Interviewer: The target is a nitrogen regulatory protein of the P-II family, from Sphaerotilaceae: MNNKHHPKTKLTLVAEAALEPRLLAELKRHQAHVWTISEVRGAFPEGERDGDWEANRTIEIKVICEPSVADAIADAVLAKYAQDYSVVMYFSDVSVLRAERY

The starting minibinder is: SERALPFQLRVFEGGKEVQRVLFAVPADATIEEAVRMVRSLAGDRAFRLGPIAVGDTEEEALRLARALRERLGSPDNRVELSVRRVSRRRRR

Folding the sequences together gives this model.
Amino acid sequence: MNNKHHPKTKLTLVAEAALEPRLLAELKRHQAHVWTISEVRGAFPEGERDGDWEANRTIEIKVICEPSVADAIADAVLAKYAQDYSVVMYFSDVSVLRAERY
Amino acid sequence: SERALPFQLRVFEGGKEVQRVLFAVPADATIEEAVRMVRSLAGDRAFRLGPIAVGDTEEEALRLARALRERLGSPDNRVELSVRRVSRRRRR
Repeated sequence: MNNKHHPKTKLTLVAEAALEPRLLAELKRHQAHVWTISEVRGAFPEGERDGDWEANRTIEIKVICEPSVADAIADAVLAKYAQDYSVVMYFSDVSVLRAERY
Repeated sequence: SERALPFQLRVFEGGKEVQRVLFAVPADATIEEAVRMVRSLAGDRAFRLGPIAVGDTEEEALRLARALRERLGSPDNRVELSVRRVSRRRRR
């Protein structure tokens, strides 16, 4: 394959829609500029407790950034929100083209 | 209750870490619910699971980790009995 693939981290956050402004603020604080957000539905592992964590809307945010930036965002989200809100964060290794855009 | 206990799940395929998941188990979840959460995230893949202590949750996180190790542990699936700590700001 092409040798122009550059490793980055994809951090995926799945959380209650109520957290959206706060999660986007965390991304901005960490200068993570490349992200998408969507409203999602489905059976999620943490949503099986009583069905009520999906009583409100759920969002999915995908961020591509340096591993250290992804770690910093995740630590902030855990420290501020994880005890009191439904949030799940996934980290994946990804390869990107044009690494300078991330 | 709104309280939850975060964990880190590292998932392996062919001995290589392919995914890392940070998720929270509701503090009032049954062990069966917690087991289902882990299995849903890992599937049949090998994993390493460890608790994260936020603020004052270390003892609770370790207690749940021990229960999860009893149910899920195997040569291919490790549940850590040491915590990663994250500072917590007080909620308003």

Designer: Every structure and binding outcome here is computed rather than measured.

Interviewer: What does the binder edit S87P do in the first trial?

Designer: It is predicted to be damaging. The binder's loop residue Ser87 only grazes target Ala79, and the proline variant has no reliable pose. Proline may restrict the loop's backbone, but the contacts don't explain the result. The start remains the working design.

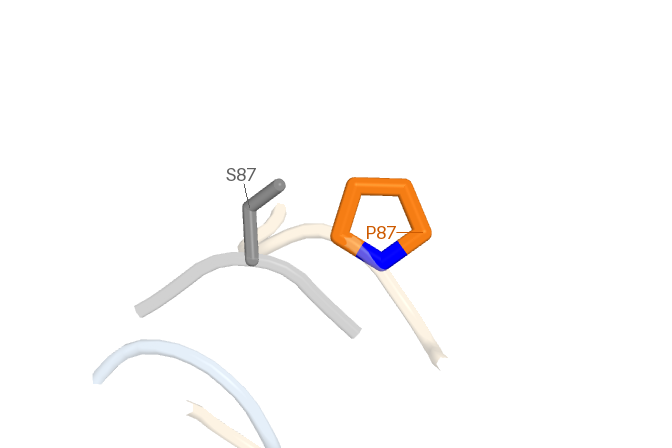
S87P overlaid on the earlier pose, with the old side chain gray and the new one orange; target residues, blue in close-ups, are too distant to appear. Only one of the repeated predictions is pictured each time, with dashes for its possible hydrogen bonds; the description keeps to bonds found in a majority of the models.

Interviewer: What about L41V, V54T and R84L together?

Designer: The modelled interface deteriorates sharply. Beforehand, binder Leu41 brushes target Pro45 and Tyr90, binder Val54 rests against target Ala79 and Gln83, and binder Arg84 forms a salt bridge with target Asp75. The variant cannot be placed confidently. Leucine cannot keep that bridge, though any of the edits could contribute.

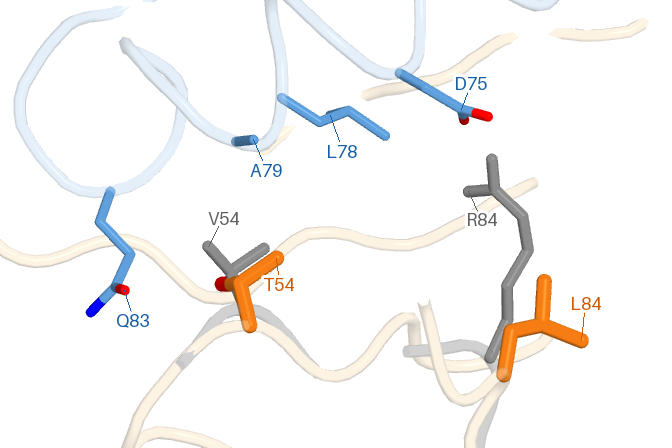
V54T and R84L overlaid on the earlier pose, with target Asp75, Leu78, Ala79 and Gln83.

Interviewer: How do E2Y, L22M and D28W fare?

Designer: They are predicted to be advantageous, and all enter the working design. On the binder's second strand, Met22 keeps leucine's backbone hydrogen bond to target Met89 and its packing against target Leu78, Met89 and Phe91, while also reaching Ala74. In the binder's loops, faint contacts give way to Tyr2 lying against target Gln83 and Trp28 against target Asp50.

Elsewhere, binder Val54 gains a backbone hydrogen bond to target Gln83, while binder Gln19 leaves target Tyr90 and binder Arg88 loses its salt bridge to target Asp84. Added packing may explain the gain, but no single edit can take the credit.

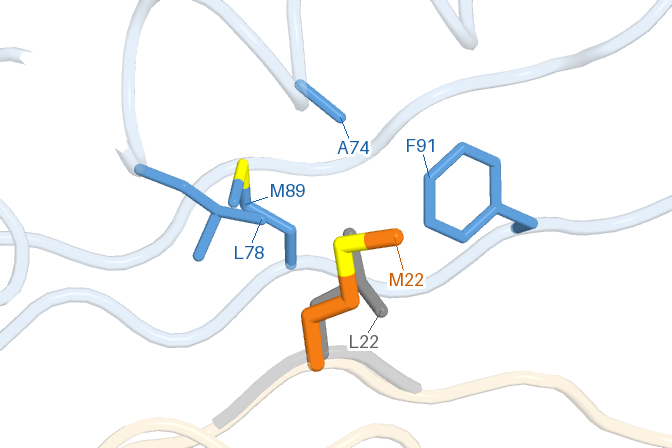
L22M with target Ala74, Leu78, Met89 and Phe91.

Interviewer: And the trial with A4P, P6I and R91L?

Designer: It is predicted to be severely damaging, with no dependable pose. On the binder's first strand, Ala4 shares a backbone hydrogen bond with target Gln83, and Pro6 meets target Leu78. Binder Arg91 only skims the target. Proline lacks an amide hydrogen and could disturb the backbone pairing, although its effect isn't isolated.

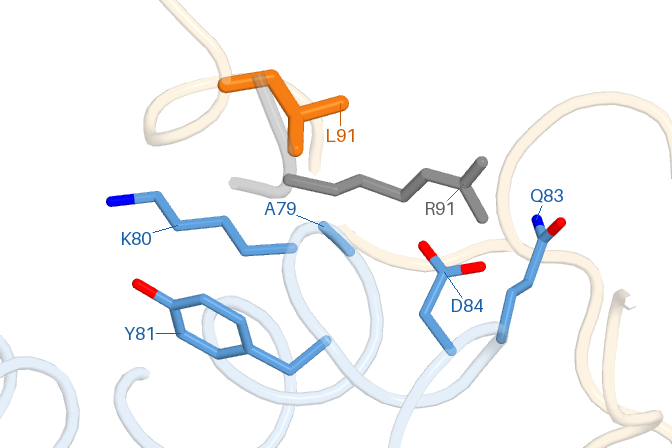
R91L overlaid on the earlier pose, with target Lys80, Tyr81 and Asp84.

Interviewer: What happens with Y2R?

Designer: The modelled interface improves, so Arg2 joins the working design. Tyrosine sat against target Gln83, whereas arginine only brushes target Gln83 and Asp84. The pose shifts, and binder Val54 loses its backbone hydrogen bond. A positive charge near Asp84 might help, but the contacts offer no clear explanation.

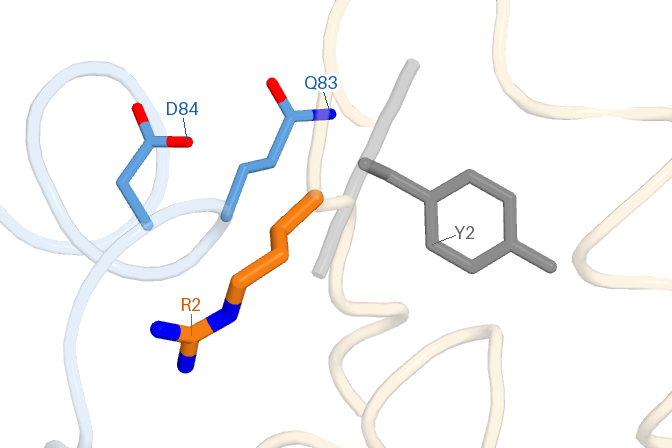
Y2R with target Gln83 and Asp84.

Interviewer: And M37H, in the binder's first helix?

Designer: The modelled interface deteriorates greatly. Methionine lies against target Pro45 and Glu46, and with histidine no convincing pose emerges. A rigid, polar ring may suit this patch less well than a nonpolar chain.

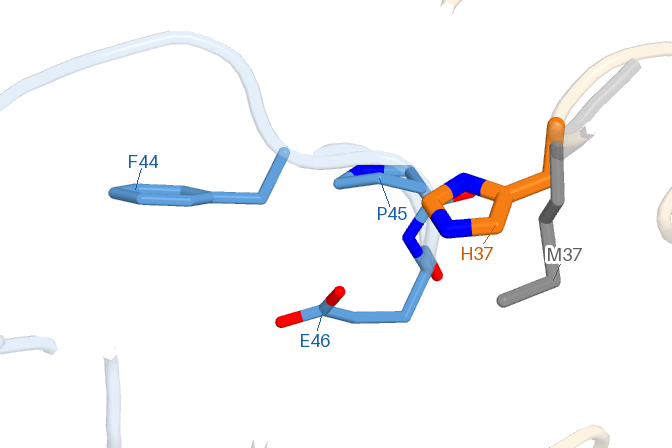
M37H overlaid on the earlier pose, with target Phe44, Pro45 and Glu46.

Interviewer: What does R84S do on the fifth strand?

Designer: It is predicted to be highly damaging. The salt bridge to target Asp75 disappears, and serine makes no lasting contact. Binder Trp28 picks up packing against target Glu48, apparently too little to compensate. As a lone edit, this suggests that the charge pair matters.

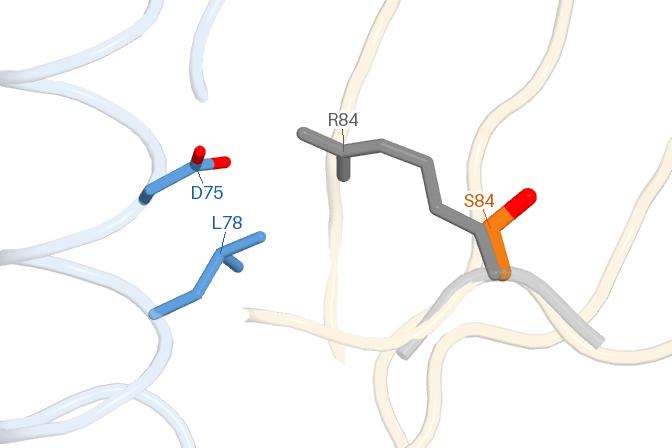
R84S with target Asp75 and Leu78.

Interviewer: How about A4H, M22R and V86Y?

Designer: Together they are predicted to be very damaging, leaving the pose uncertain. Besides changing binder Ala4, they replace Met22 and Val86, which both press against target Leu78. Burying a charge at 22 or crowding in a ring at 86 could each be responsible.

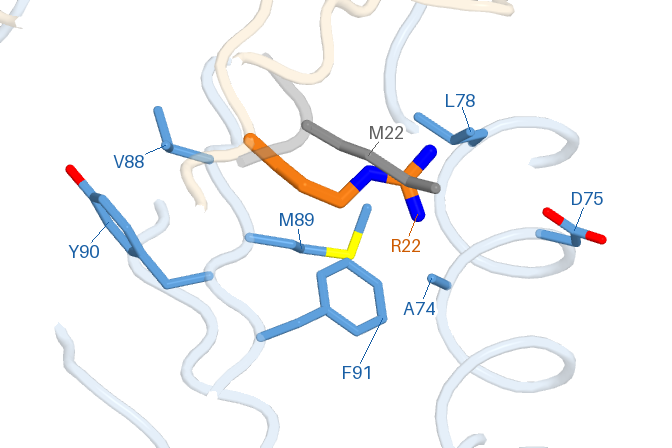
M22R overlaid on the earlier pose, with target Ala74, Leu78, Met89 and Phe91.

Interviewer: What does M37I give?

Designer: It is predicted to be tolerated, with little change, so the working design keeps Met37. Isoleucine holds the contact with target Pro45 but not Glu46, while binder Met22 regains target Ala74. Taken with histidine, this suggests that nonpolar character matters more here than exact shape.

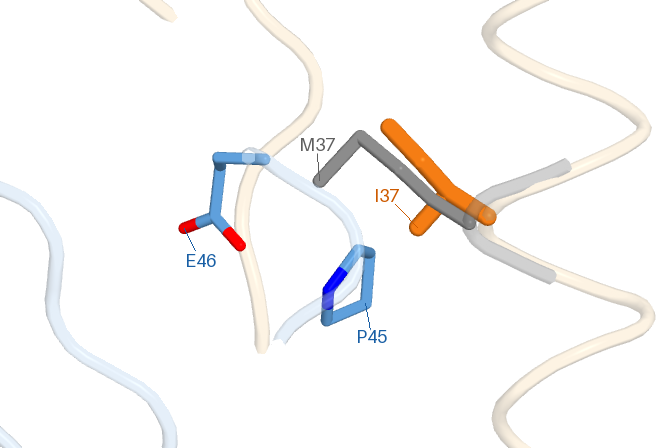
M37I with target Pro45 and Glu46.

Interviewer: And R89L, near the binder's C-terminus?

Designer: The modelled interface deteriorates badly. This loop arginine has no persistent target contact, yet the leucine variant lacks a trustworthy pose. The contacts don't account for it.

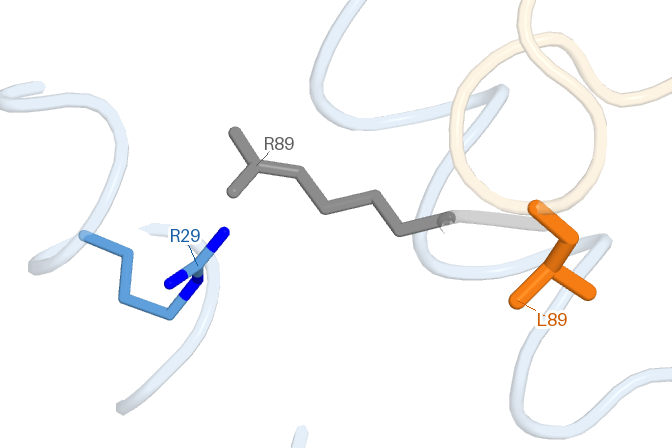
R89L with target Arg29.

Interviewer: What follows from R2Q, M22D and L41F?

Designer: The combination is predicted to be strongly damaging, and its placement is unreliable. Binder Arg2 makes only glancing contacts, but Met22 sits among hydrophobic target side chains, and binder Leu41 now leans on target Pro45 and Tyr90. Aspartate would be costly to bury at 22, though phenylalanine's bulk could also interfere.

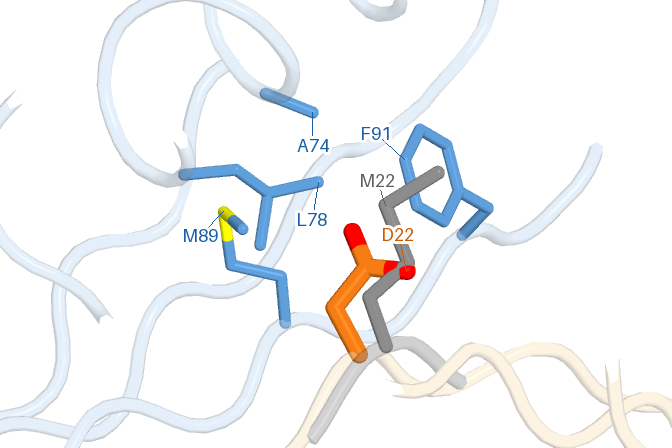
M22D overlaid on the earlier pose, with target Ala74, Leu78, Met89 and Phe91.

Interviewer: How does the trial of R3N, A4D and R20Y turn out?

Designer: The modelled interface deteriorates steeply, with no settled pose. Binder Arg3 grazes target Gln83, the backbone partner of binder Ala4. Binder Arg20 forms a salt bridge with target Asp71 and meets target Phe91 through packing and a backbone hydrogen bond. Tyrosine would forfeit the bridge, but the edits' effects can't be separated.

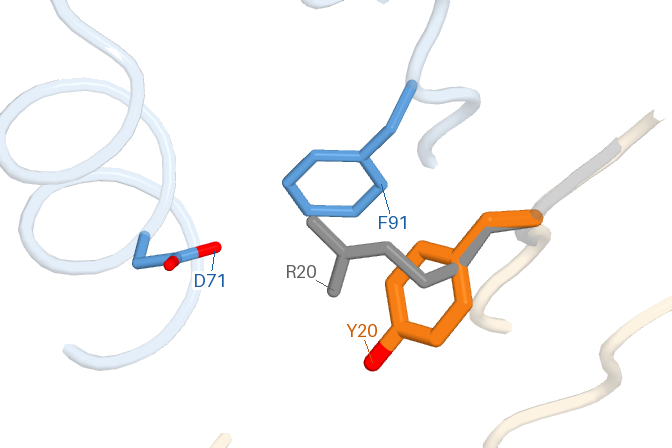
R20Y overlaid on the earlier pose, with target Asp71 and Phe91.

Interviewer: And R20N, F23H and L41A?

Designer: These are predicted to be severely damaging, and no clear pose remains. They remove the binder's charge opposite target Asp71, put a polar ring where binder Phe23 covers target Val88, and shorten the side chain reaching target Pro45 and Tyr90. Several losses may add up.

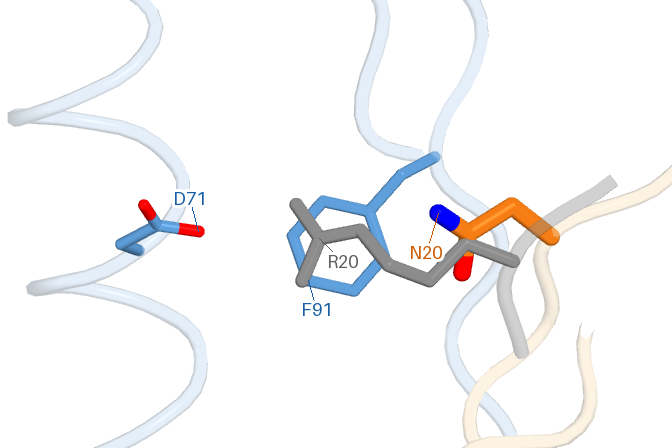
R20N overlaid on the earlier pose, with target Asp71 and Phe91.

Interviewer: What about A4L, M22L and R84L?

Designer: The modelled interface deteriorates greatly. Binder Leu4 keeps the backbone bond and adds packing against target Gln83 and Tyr85, and binder Leu22 preserves methionine's contacts. However, the bridge to target Asp75 goes, the pose shifts, and binder Val54 leaves target Ala79. Given R84S, the missing bridge is the likeliest cause.

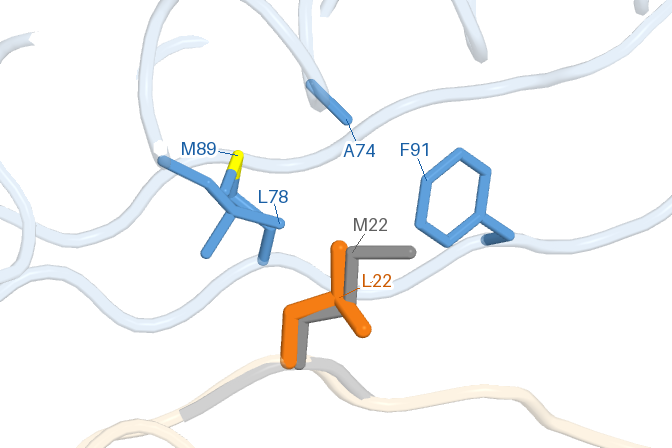
M22L with target Ala74, Leu78, Met89 and Phe91.

Interviewer: What does R20L do alone?

Designer: It is predicted to be damaging. Leucine retains the backbone bond and packing with target Phe91, but cannot pair with target Asp71. The pose moves, and binder Val54 again loses target Ala79. Arginine's charge seems to supply something that packing cannot replace.

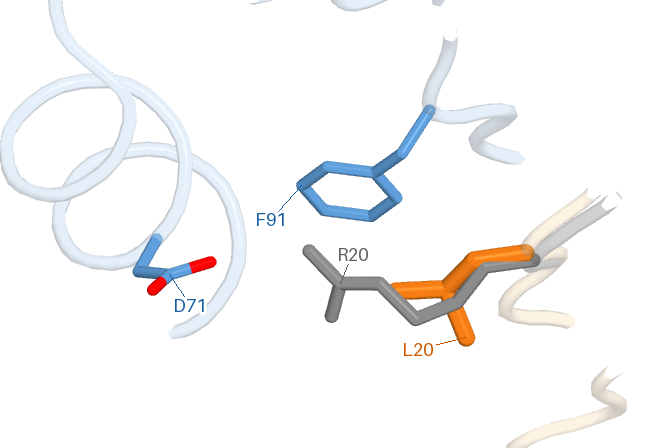
R20L with target Asp71 and Phe91.

Interviewer: And R20K with F23E and T57I?

Designer: That trial is predicted to be highly damaging, with no credible pose. Lysine keeps the positive charge, and Thr57, in the binder's second helix, hardly reaches target Gln83. Suspicion therefore falls on glutamate facing the target's nonpolar Val88, though that edit isn't tested alone.

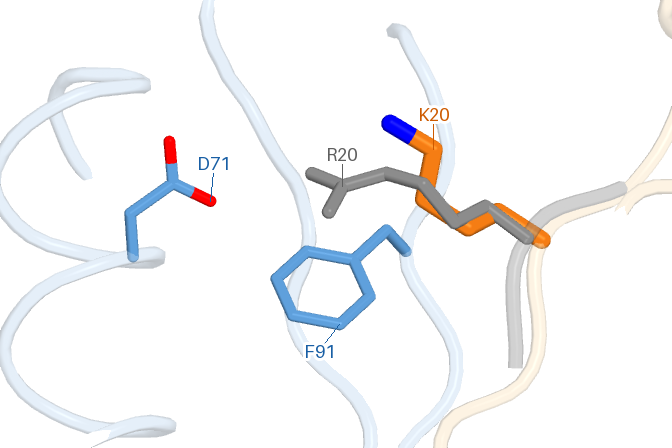
R20K overlaid on the earlier pose, with target Asp71 and Phe91.

Interviewer: How does V86S fare?

Designer: The modelled interface deteriorates. On the binder's fifth strand, valine nestles against the target helix at Asp75, Leu78 and Ala79, whereas the smaller, polar serine only skims Asp75 and Ala79. Binder Val54 recovers its backbone bond to target Gln83, but the lost packing probably outweighs it.

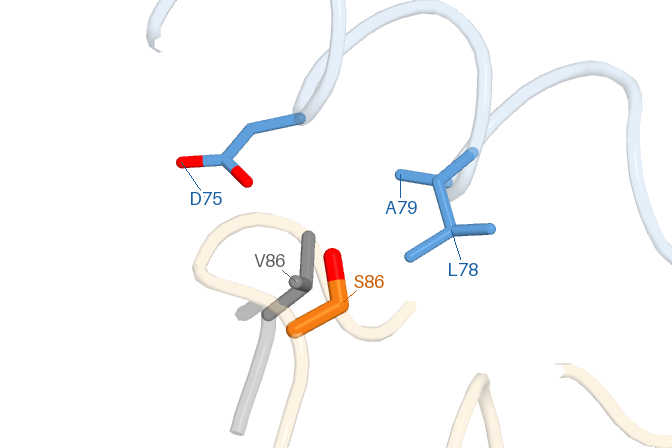
V86S with target Asp75, Leu78 and Ala79.

Interviewer: What happens with A4R?

Designer: It is predicted to be strongly advantageous and enters the working design. Arginine keeps alanine's backbone bond to target Gln83, lies along target Gln83, Tyr85 and Ser86, and forms a salt bridge with target Glu46. Its length plausibly lets it pack while delivering a positive charge to that acid. The other edits at this position came in combinations, so they said little about its own preferences.

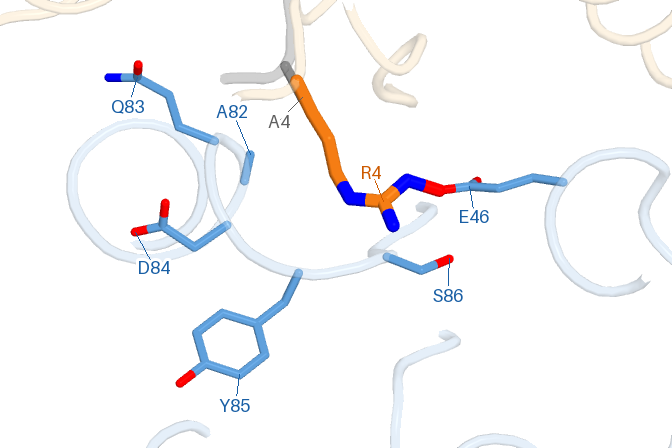
A4R with target Glu46, Gln83, Tyr85 and Ser86.

Interviewer: Which design ranks best overall?

Designer: The one carrying E2R, A4R, L22M and D28W relative to the start. Its modelled interface is greatly improved and confidently placed: SRRRLPFQLRVFEGGKEVQRVMFAVPAWATIEEAVRMVRSLAGDRAFRLGPIAVGDTEEEALRLARALRERLGSPDNRVELSVRRVSRRRRR

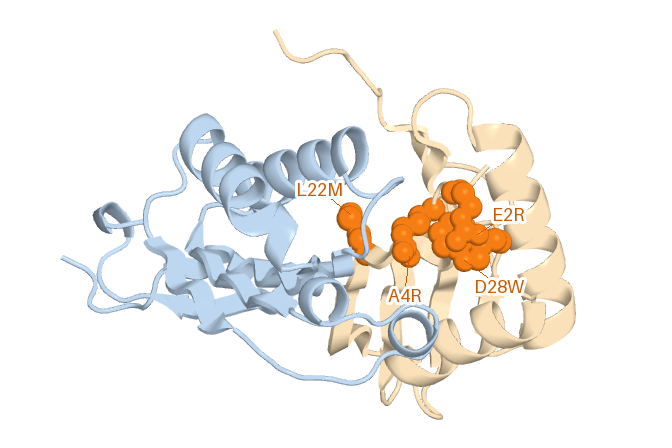
The whole final complex, with the target pale blue, the binder pale orange and side chains that differ from the start as orange spheres.

Interviewer: What does this target want from a binder?

Designer: The predictions favor arginines at binder positions 4, 20 and 84, paired with target Glu46, Asp71 and Asp75 respectively, and each is supported by a single-edit trial. Backbone hydrogen bonds join binder positions 4, 20 and 22 to target Gln83, Phe91 and Met89.

They also favor nonpolar packing: methionine or leucine at binder position 22 against target Leu78, Met89 and Phe91, valine at 86 against the target helix, and methionine or isoleucine at 37. Binder Pro6, Val21, Phe23, Leu41, Ile52 and Val54 complete that surface, though none is tested alone.

The predictions argue against removing those arginines, putting histidine at 37 or serine at 86, and, less certainly, placing charges at 22 or 23. They also disfavor proline at 87 and leucine at 89, so a binder residue with little target contact is not necessarily free to change.